An arginine projecting from a helix lay at the heart of this binding site, with a glutamate one turn farther along. The target was a 4'-phosphopantetheinyl transferase domain-containing protein from Eubacteriales, and the binder was a 121-residue nanobody.

Target sequence: MVDSQMRGFIRQFTEKEIEEVLKQENQYIAFAKRFSLKEAVYKSLHTFEGIRSFQEIEILTDSNGILFVSLYGRIKEIADKNGISQILLSVSYERDTIVSMAFAE

Starting design: EVQLVESGGGVVQPGGSLRLSCAASGFNFSGYIMSWVRQAPGKGPEWVSSIFRSGTVKLYADSVKGRFTISRDNSKNTLYLQMNSLRPEDTALYYCARDAFGFFDDEYDYSSQGTLVTVSS

Structure prediction before any mutation:
Amino acid sequence: MVDSQMRGFIRQFTEKEIEEVLKQENQYIAFAKRFSLKEAVYKSLHTFEGIRSFQEIEILTDSNGILFVSLYGRIKEIADKNGISQILLSVSYERDTIVSMAFAE
Amino acid sequence: EVQLVESGGGVVQPGGSLRLSCAASGFNFSGYIMSWVRQAPGKGPEWVSSIFRSGTVKLYADSVKGRFTISRDNSKNTLYLQMNSLRPEDTALYYCARDAFGFFDDEYDYSSQGTLVTVSS
């Protein structure tokens, strides 16, 4: 059941992200939204410095159902060095397409 | 220097149990996904199980699901594999491996030398 590509995909998420997604009605869409947001966050930092994995960019839901990002490890160091205090997220899903955006400020 | 040292292998009858341990040193153990991999005689490596950093998320190959349990103790820098209801096809060299954080493929940057598990009547 678990193949190498599924293992590689799941390894990009934190335990907290996985626990949240497993409670969602459509787990596939919930994973895809978070993955797309992680890509958008990474791009918003305008860096070519490597990170260990997308686990360093954690996407969770607050008490109002709004997605937010927390940074860890190398990516957090990059954000702190560049004076970034907030990253705003936007995501939508239509007709099997996910559109995500991240704005670092 | 990164070191992974496994133990707990041996000979056991079908239906029996063994517990493997993997002692880690030289790196921040709690910061890594860890895996067990096995290699049967004449075969290539087969992924068995992985465990996420805190231990709350665990993945298993279909061939071992329900029989094997992976666990970790981050305070002791130790990874475990409890193997129950062992079968002759579980006979292999078992080793632990540290995830290299590849984006989509399993990659290990360090592995132990392995401990032999033989399931034979």
């Amino acid at each position: 059941m678990v193949d190498s590509q599924m293992r590689g995909f799941i390894r990009q998420f934190t335990e907290k992200e996985i626990e949240e997604v497993l409670k969602q009605e459509n787990q596939y869409i919930a994973f895809a939204k978070r993955f797309s947001l992680k890509e958008a966050v990474y791009k918003s930092l305008h860096t070519f410095e490597g990170i260990r994995s997308f686990q360093e960019i954690e996407i969770l839901t607050d008490s109002n159902g709004i997605l937010f990002v927390s940074l860890y490890g190398r990516i957090k160091e990059i954000a702190d060095k560049n004076g970034i205090s907030q990253i705003l997220l936007s995501v939508s899903y239509e007709r099997d397409t996910i559109v995500s955006m991240a704005f670092a400020e | 220097e990164v070191q992974l040292v496994e133990s707990g292998g041996g000979v056991v009858q079908p239906g029996g149990s063994l517990r493997l341990s993997c002692a880690a040193s030289g790196f921040n153990f709690s910061g890594y996904i860890m895996s067990w991999v096995r290699q049967a005689p004449g075969k290539g490596p087969e992924w068995v199980s992985s465990i996420f950093r805190s231990g709350t998320v665990k993945l298993y190959a279909d061939s071992v699901k329900g029989r094997f349990t992976i666990s970790r103790d981050n305070s002791k820098n130790t990874l475990y594999l409890q193997m129950n209801s062992l079968r002759p096809e579980d006979t292999a060299l078992y080793y632990c491996a540290r995830d290299a954080f590849g984006f989509f493929d399993d990659e290990y940057d360090y592995s132990s030398q392995g401990t032999l598990v033989t399931v034979s009547s």

Nothing was measured at the bench; every structure and outcome here was a computational prediction. Numbering ran sequentially along each chain, not by an antibody scheme.

In the starting design, binder I33, F52, D99, G102 and D105 surrounded that arginine, target R11, while binder S54, G55 and T56 hydrogen-bonded to target E15. Each variant was built from, and compared with, the best design so far, called the working design.

## Variant 1: F52D/D99E

The F52D/D99E variant was predicted to lose affinity. Binder F52 had rested against target I10, R11, E15 and I18, and binder D99 had formed a salt bridge with R11. The variant could not be placed reliably. Removing the ring, bringing an acid near E15 or lengthening the bridging side chain might each have contributed.

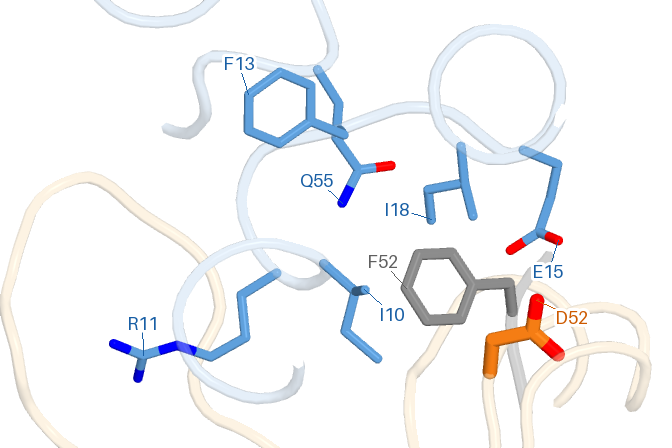
F52D among target I10, R11, E15 and I18, with the old side chain gray, the new one orange and target residues blue. Here and below, any dashes link polar atoms that lie close in one sampled model; the text follows the consensus of the predictions, so the two can differ.

## Variant 2: F101L

For F101L, predicted binding remained essentially unchanged. The phenylalanine had lain against target S53, whereas leucine only grazed target R11, R52 and S53, suggesting that the ring's contact contributed little.

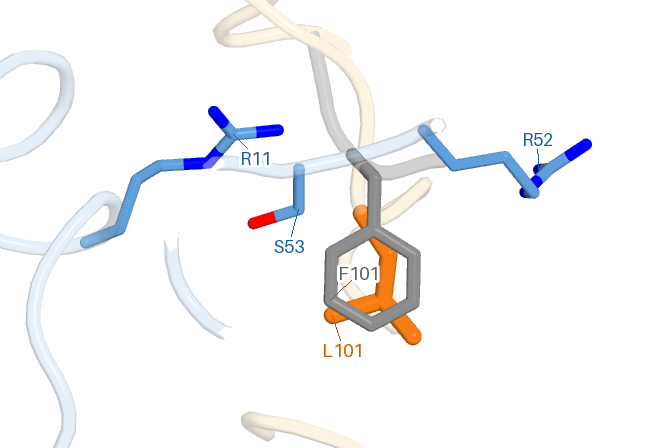
F101L beside target R11, R52 and S53.

## Variant 3: F52Y/D99G

Following F52Y/D99G, computed affinity decreased sharply, and no dependable binding arrangement emerged. Glycine removed the carboxylate paired with target R11, while tyrosine added a hydroxyl to a ring already in contact with the helix. Either could have been responsible.

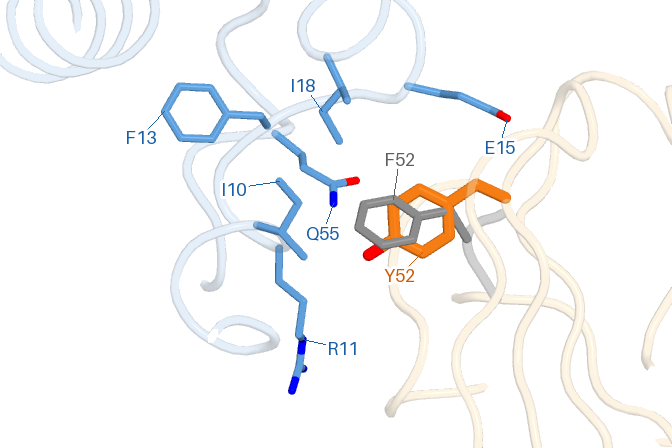
F52Y among target I10, R11, E15 and I18.

## Variant 4: F52W/G55Y

With F52W/G55Y included, the binder was expected to underperform the working design. Tryptophan retained the phenylalanine's contacts and added a hydrogen bond to the backbone of target F13. However, binder position 55 lost its backbone bond to target E15, and binder I33 left target R11. Glycine may have allowed a loop shape that tyrosine could not adopt.

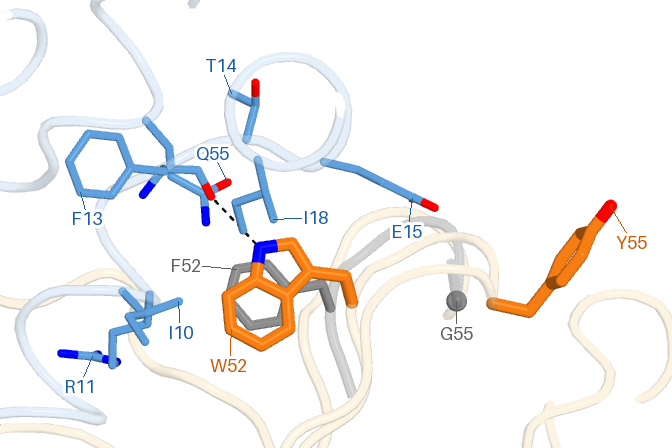
F52W/G55Y near target R11, F13, E15 and I18.

## Variant 5: G102Y/D105E

Modeled next was G102Y/D105E, which appeared to leave binding unaffected. Both positions still hydrogen-bonded to target R11 through their backbones, plausibly explaining their tolerance of new side chains, although position 102 gave up its bond to target Q12.

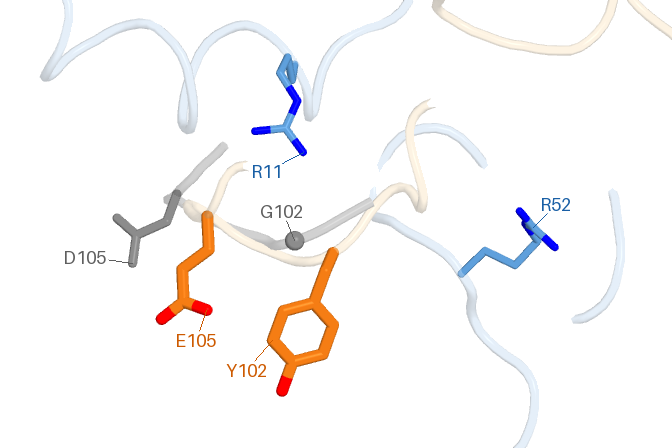
G102Y/D105E beside target R11 and R52.

## Variant 6: S54R/F103Y

Computed against the working design, S54R/F103Y came out about level. Binder R54 exchanged serine's side-chain hydrogen bond for salt bridges with target E15 and E19. Binder Y103 still touched target Q12 and F54, reached target F35 and added a backbone bond to Q12. These extra contacts brought no evident benefit.

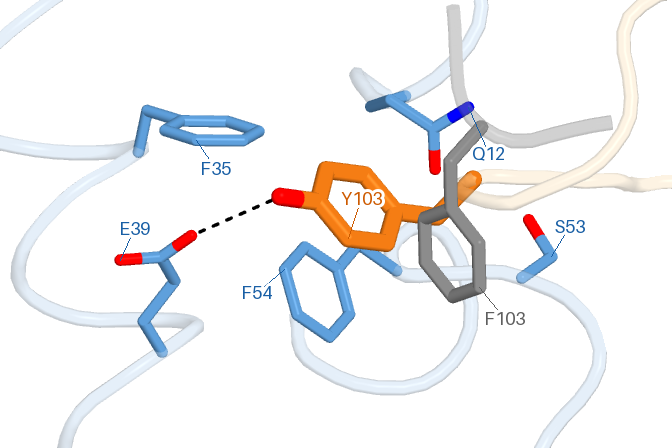
F103Y among target Q12, F35 and F54.

## Variant 7: F101G

The F101G variant was predicted to keep roughly the working design's affinity. Like leucine, glycine scarcely reached target R11, R52 and S53. Tolerance of complete side-chain removal strengthened the inference that this ring was dispensable.

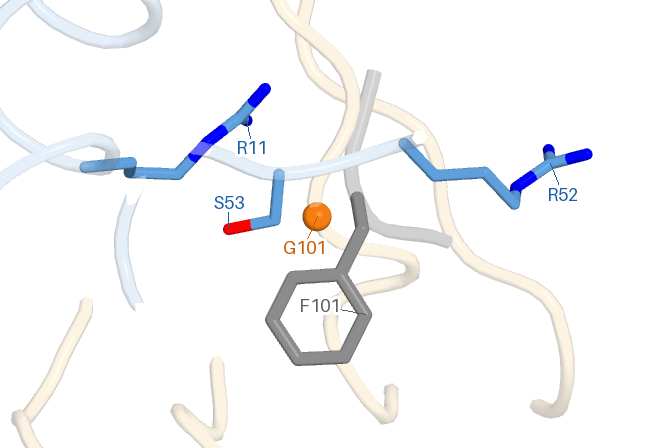
F101G beside target R11, R52 and S53.

## Variant 8: S54P/D106E

For S54P/D106E, predicted binding deteriorated severely, leaving the complex uncertain. Binder S54 had bonded to target E15 through both backbone and side chain, and binder D106 had paired with target R7. Proline has neither an amide hydrogen nor a hydroxyl to donate, making it the likelier cause, though it was not tested alone.

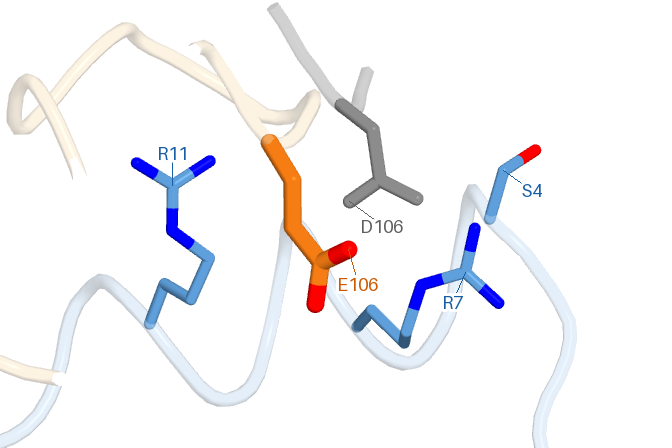
D106E near target S4, R7 and R11.

## Variant 9: V57R

After V57R, modeled affinity fell steeply. Valine had fitted against target E15 and I18, but the arginine variant found no convincing placement. Despite the nearby acid, this spot seemed to need a compact, nonpolar side chain.

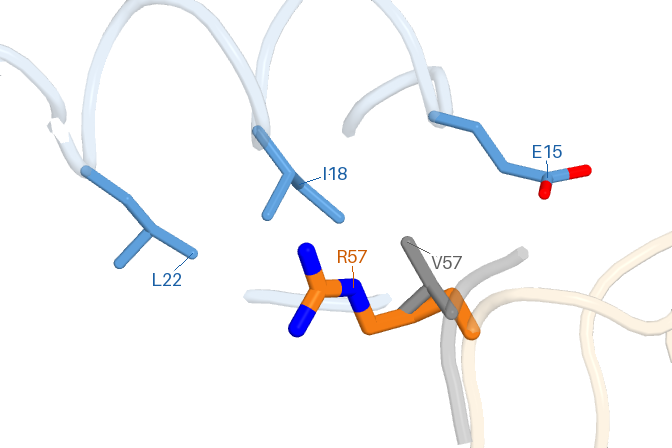
V57R beside target E15, I18 and L22.

## Variant 10: G102Q/D106E

Carrying G102Q/D106E, the binder was expected to track the working design closely. Binder Q102 kept the backbone bond to target R11 but not to Q12. Binder E106 made no lasting contact, yet its neighbor E107 took over the salt bridge with target R7, and binder A100 gained a backbone bond to target R52. These gains may have offset the losses.

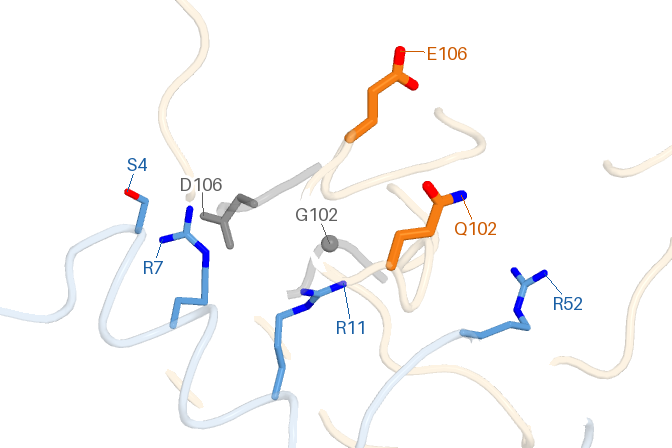
G102Q/D106E near target R7, R11 and R52.

## Variant 11: F52W

Modeled on its own, F52W appeared to enhance binding. Tryptophan covered target I10, R11, E15 and I18 and hydrogen-bonded to the backbone of target F13. Its ring NH, a donor that phenylalanine lacks, probably explained the advantage. Elsewhere, binder F101 reached target Q55, and binder D106 lost its bridge to target R7. The result implicated G55Y in the earlier paired loss, and F52W entered the working design.

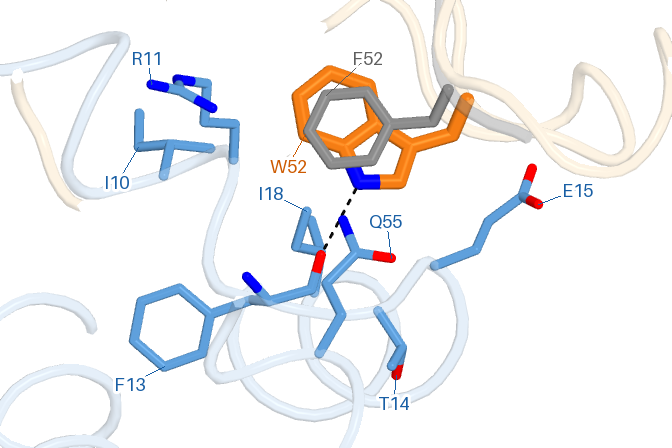
F52W among target I10, R11, F13, E15 and I18.

## Variant 12: T56R/L59R

The computed outcome of T56R/L59R was negative for binding. Binder R56 kept its backbone bond but traded threonine's side-chain hydrogen bonds to target E15 and E19 for a salt bridge with E19. Binder R59 largely lost leucine's contact with target I10. Either loss may have outweighed the new charge pairs, which included binder D105 with target R7.

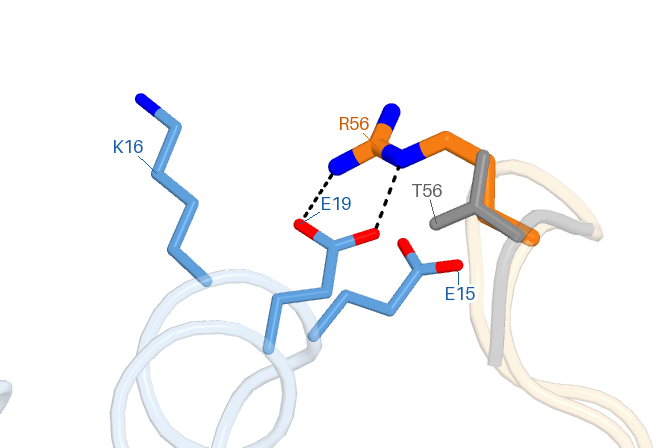
T56R beside target E15, K16 and E19.

## Variant 13: S54R/E107L

The S54R/E107L variant was predicted to gain affinity. Binder R54 preserved the backbone bond to target E15 and lay against that residue. Leucine gave up binder E107's bridge to target R7, while binder D106 now paired with both R7 and R11. Binder W47 and F101 lost contact with target V2 and Q55, respectively. Improved charge pairing was plausible, but neither substitution could be credited alone. Both were carried forward.

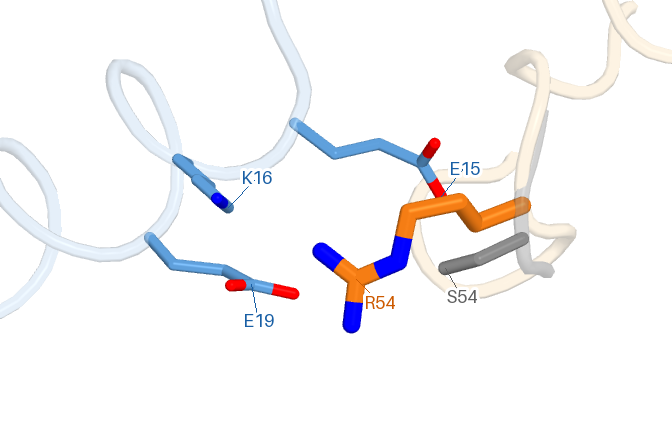
S54R beside target E15, K16 and E19.

## Variant 14: G55N/G102R

For G55N/G102R, predicted binding deteriorated. Asparagine, like tyrosine before it, lost glycine's backbone bond to target E15, and binder R102 brought positive charge close to target R52. Binder I33 also left target R11, and binder R53 lost its backbone bond to E15. New contacts between binder F103 and target R52 apparently did not compensate.

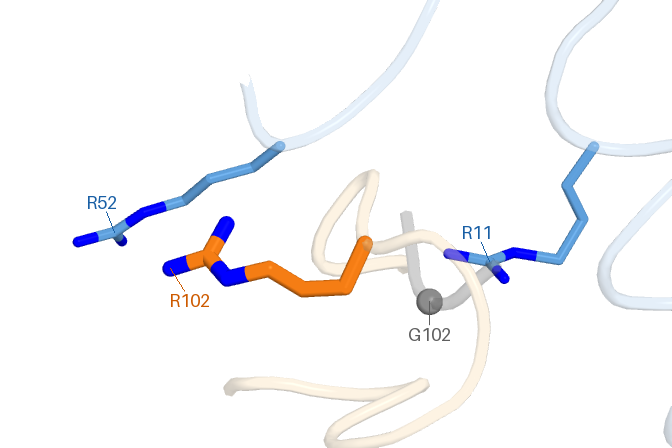
G102R beside target R11 and R52.

## Variant 15: G102D

Following G102D, computed affinity decreased. The backbone bond to target Q12 disappeared, but that had also happened in the tolerated tyrosine and glutamine variants. More telling, perhaps, binder I33 and R53 again lost their respective contacts with target R11 and E15. In this working design, a side chain of either charge may have shifted the binding loops.

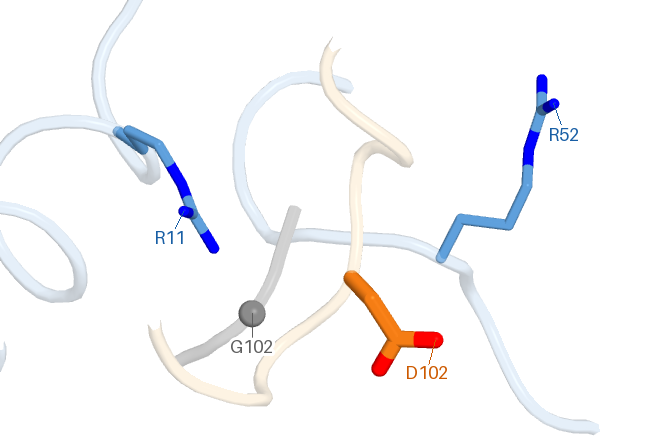
G102D beside target R11 and R52.

## Variant 16: F103P

With F103P included, the binder was expected to bind less well than the working design. Proline made a backbone bond to target Q12 but surrendered the aromatic ring's packing against target Q12 and F54. Binder V57 also lost its backbone bond to target E15. These losses seemed to outweigh contacts gained with target M1, V2 and Q55.

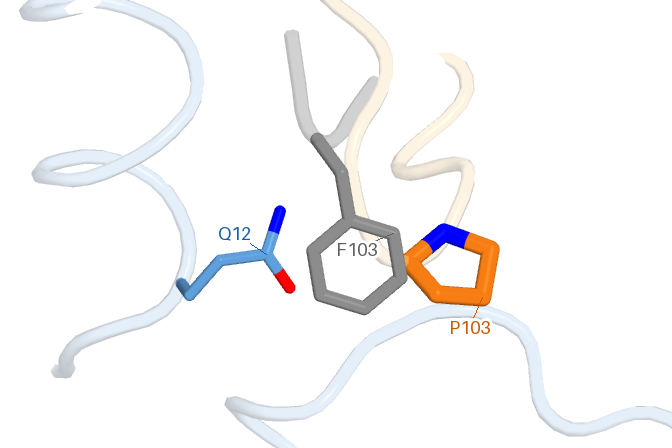
F103P near target Q12, with the old binder superimposed on the new pose.

## Variant 17: R53Q/K58T

Modeled here was R53Q/K58T, which appeared to enhance binding. Binder Q53 made the same hydrogen bonds as arginine, to target E15 and Q55, and position 58 had no persistent target contact before or after. The pair removed two positive charges, but the contacts did not explain the gain. Both substitutions were retained.

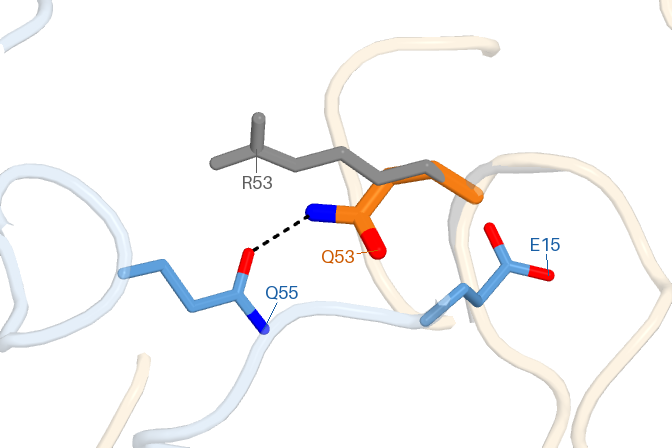
R53Q beside target E15 and Q55.

## What the target favored

The best design combined F52W/R53Q/S54R/K58T/E107L. It was predicted to bind far better than the starting design, through a confidently modeled interface.

Final design: EVQLVESGGGVVQPGGSLRLSCAASGFNFSGYIMSWVRQAPGKGPEWVSSIWQRGTVTLYADSVKGRFTISRDNSKNTLYLQMNSLRPEDTALYYCARDAFGFFDDLYDYSSQGTLVTVSS

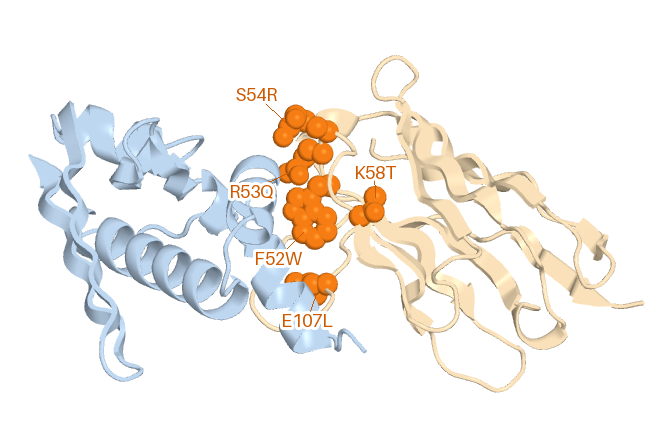
The final complex, with the target pale blue, the binder pale orange and side chains differing from the start as orange spheres.

The predictions favored a binder that gripped target R11 and E15 together. Tryptophan at binder position 52 spanned both while bonding to the target backbone. Around R11, the favored arrangement retained binder I33 for packing, the acids D99 and D106 for salt bridges, and a backbone bond from position 105. Around E15, it used the backbone of binder residues 53 to 57, with glycine at 55, threonine's hydroxyl at 56 and compact valine at 57. Binder R54 bridged target E15 and E19 in the final model.

The predictions also preferred an aromatic ring at binder position 103 and glycine as the safest choice at 102, while 101 was permissive. They disfavored arginine at 57, aspartate at 102 and proline at 103. Paired substitutions gave less direct warnings against proline at 54, arginines at 56 and 59, and replacing G55 or D99.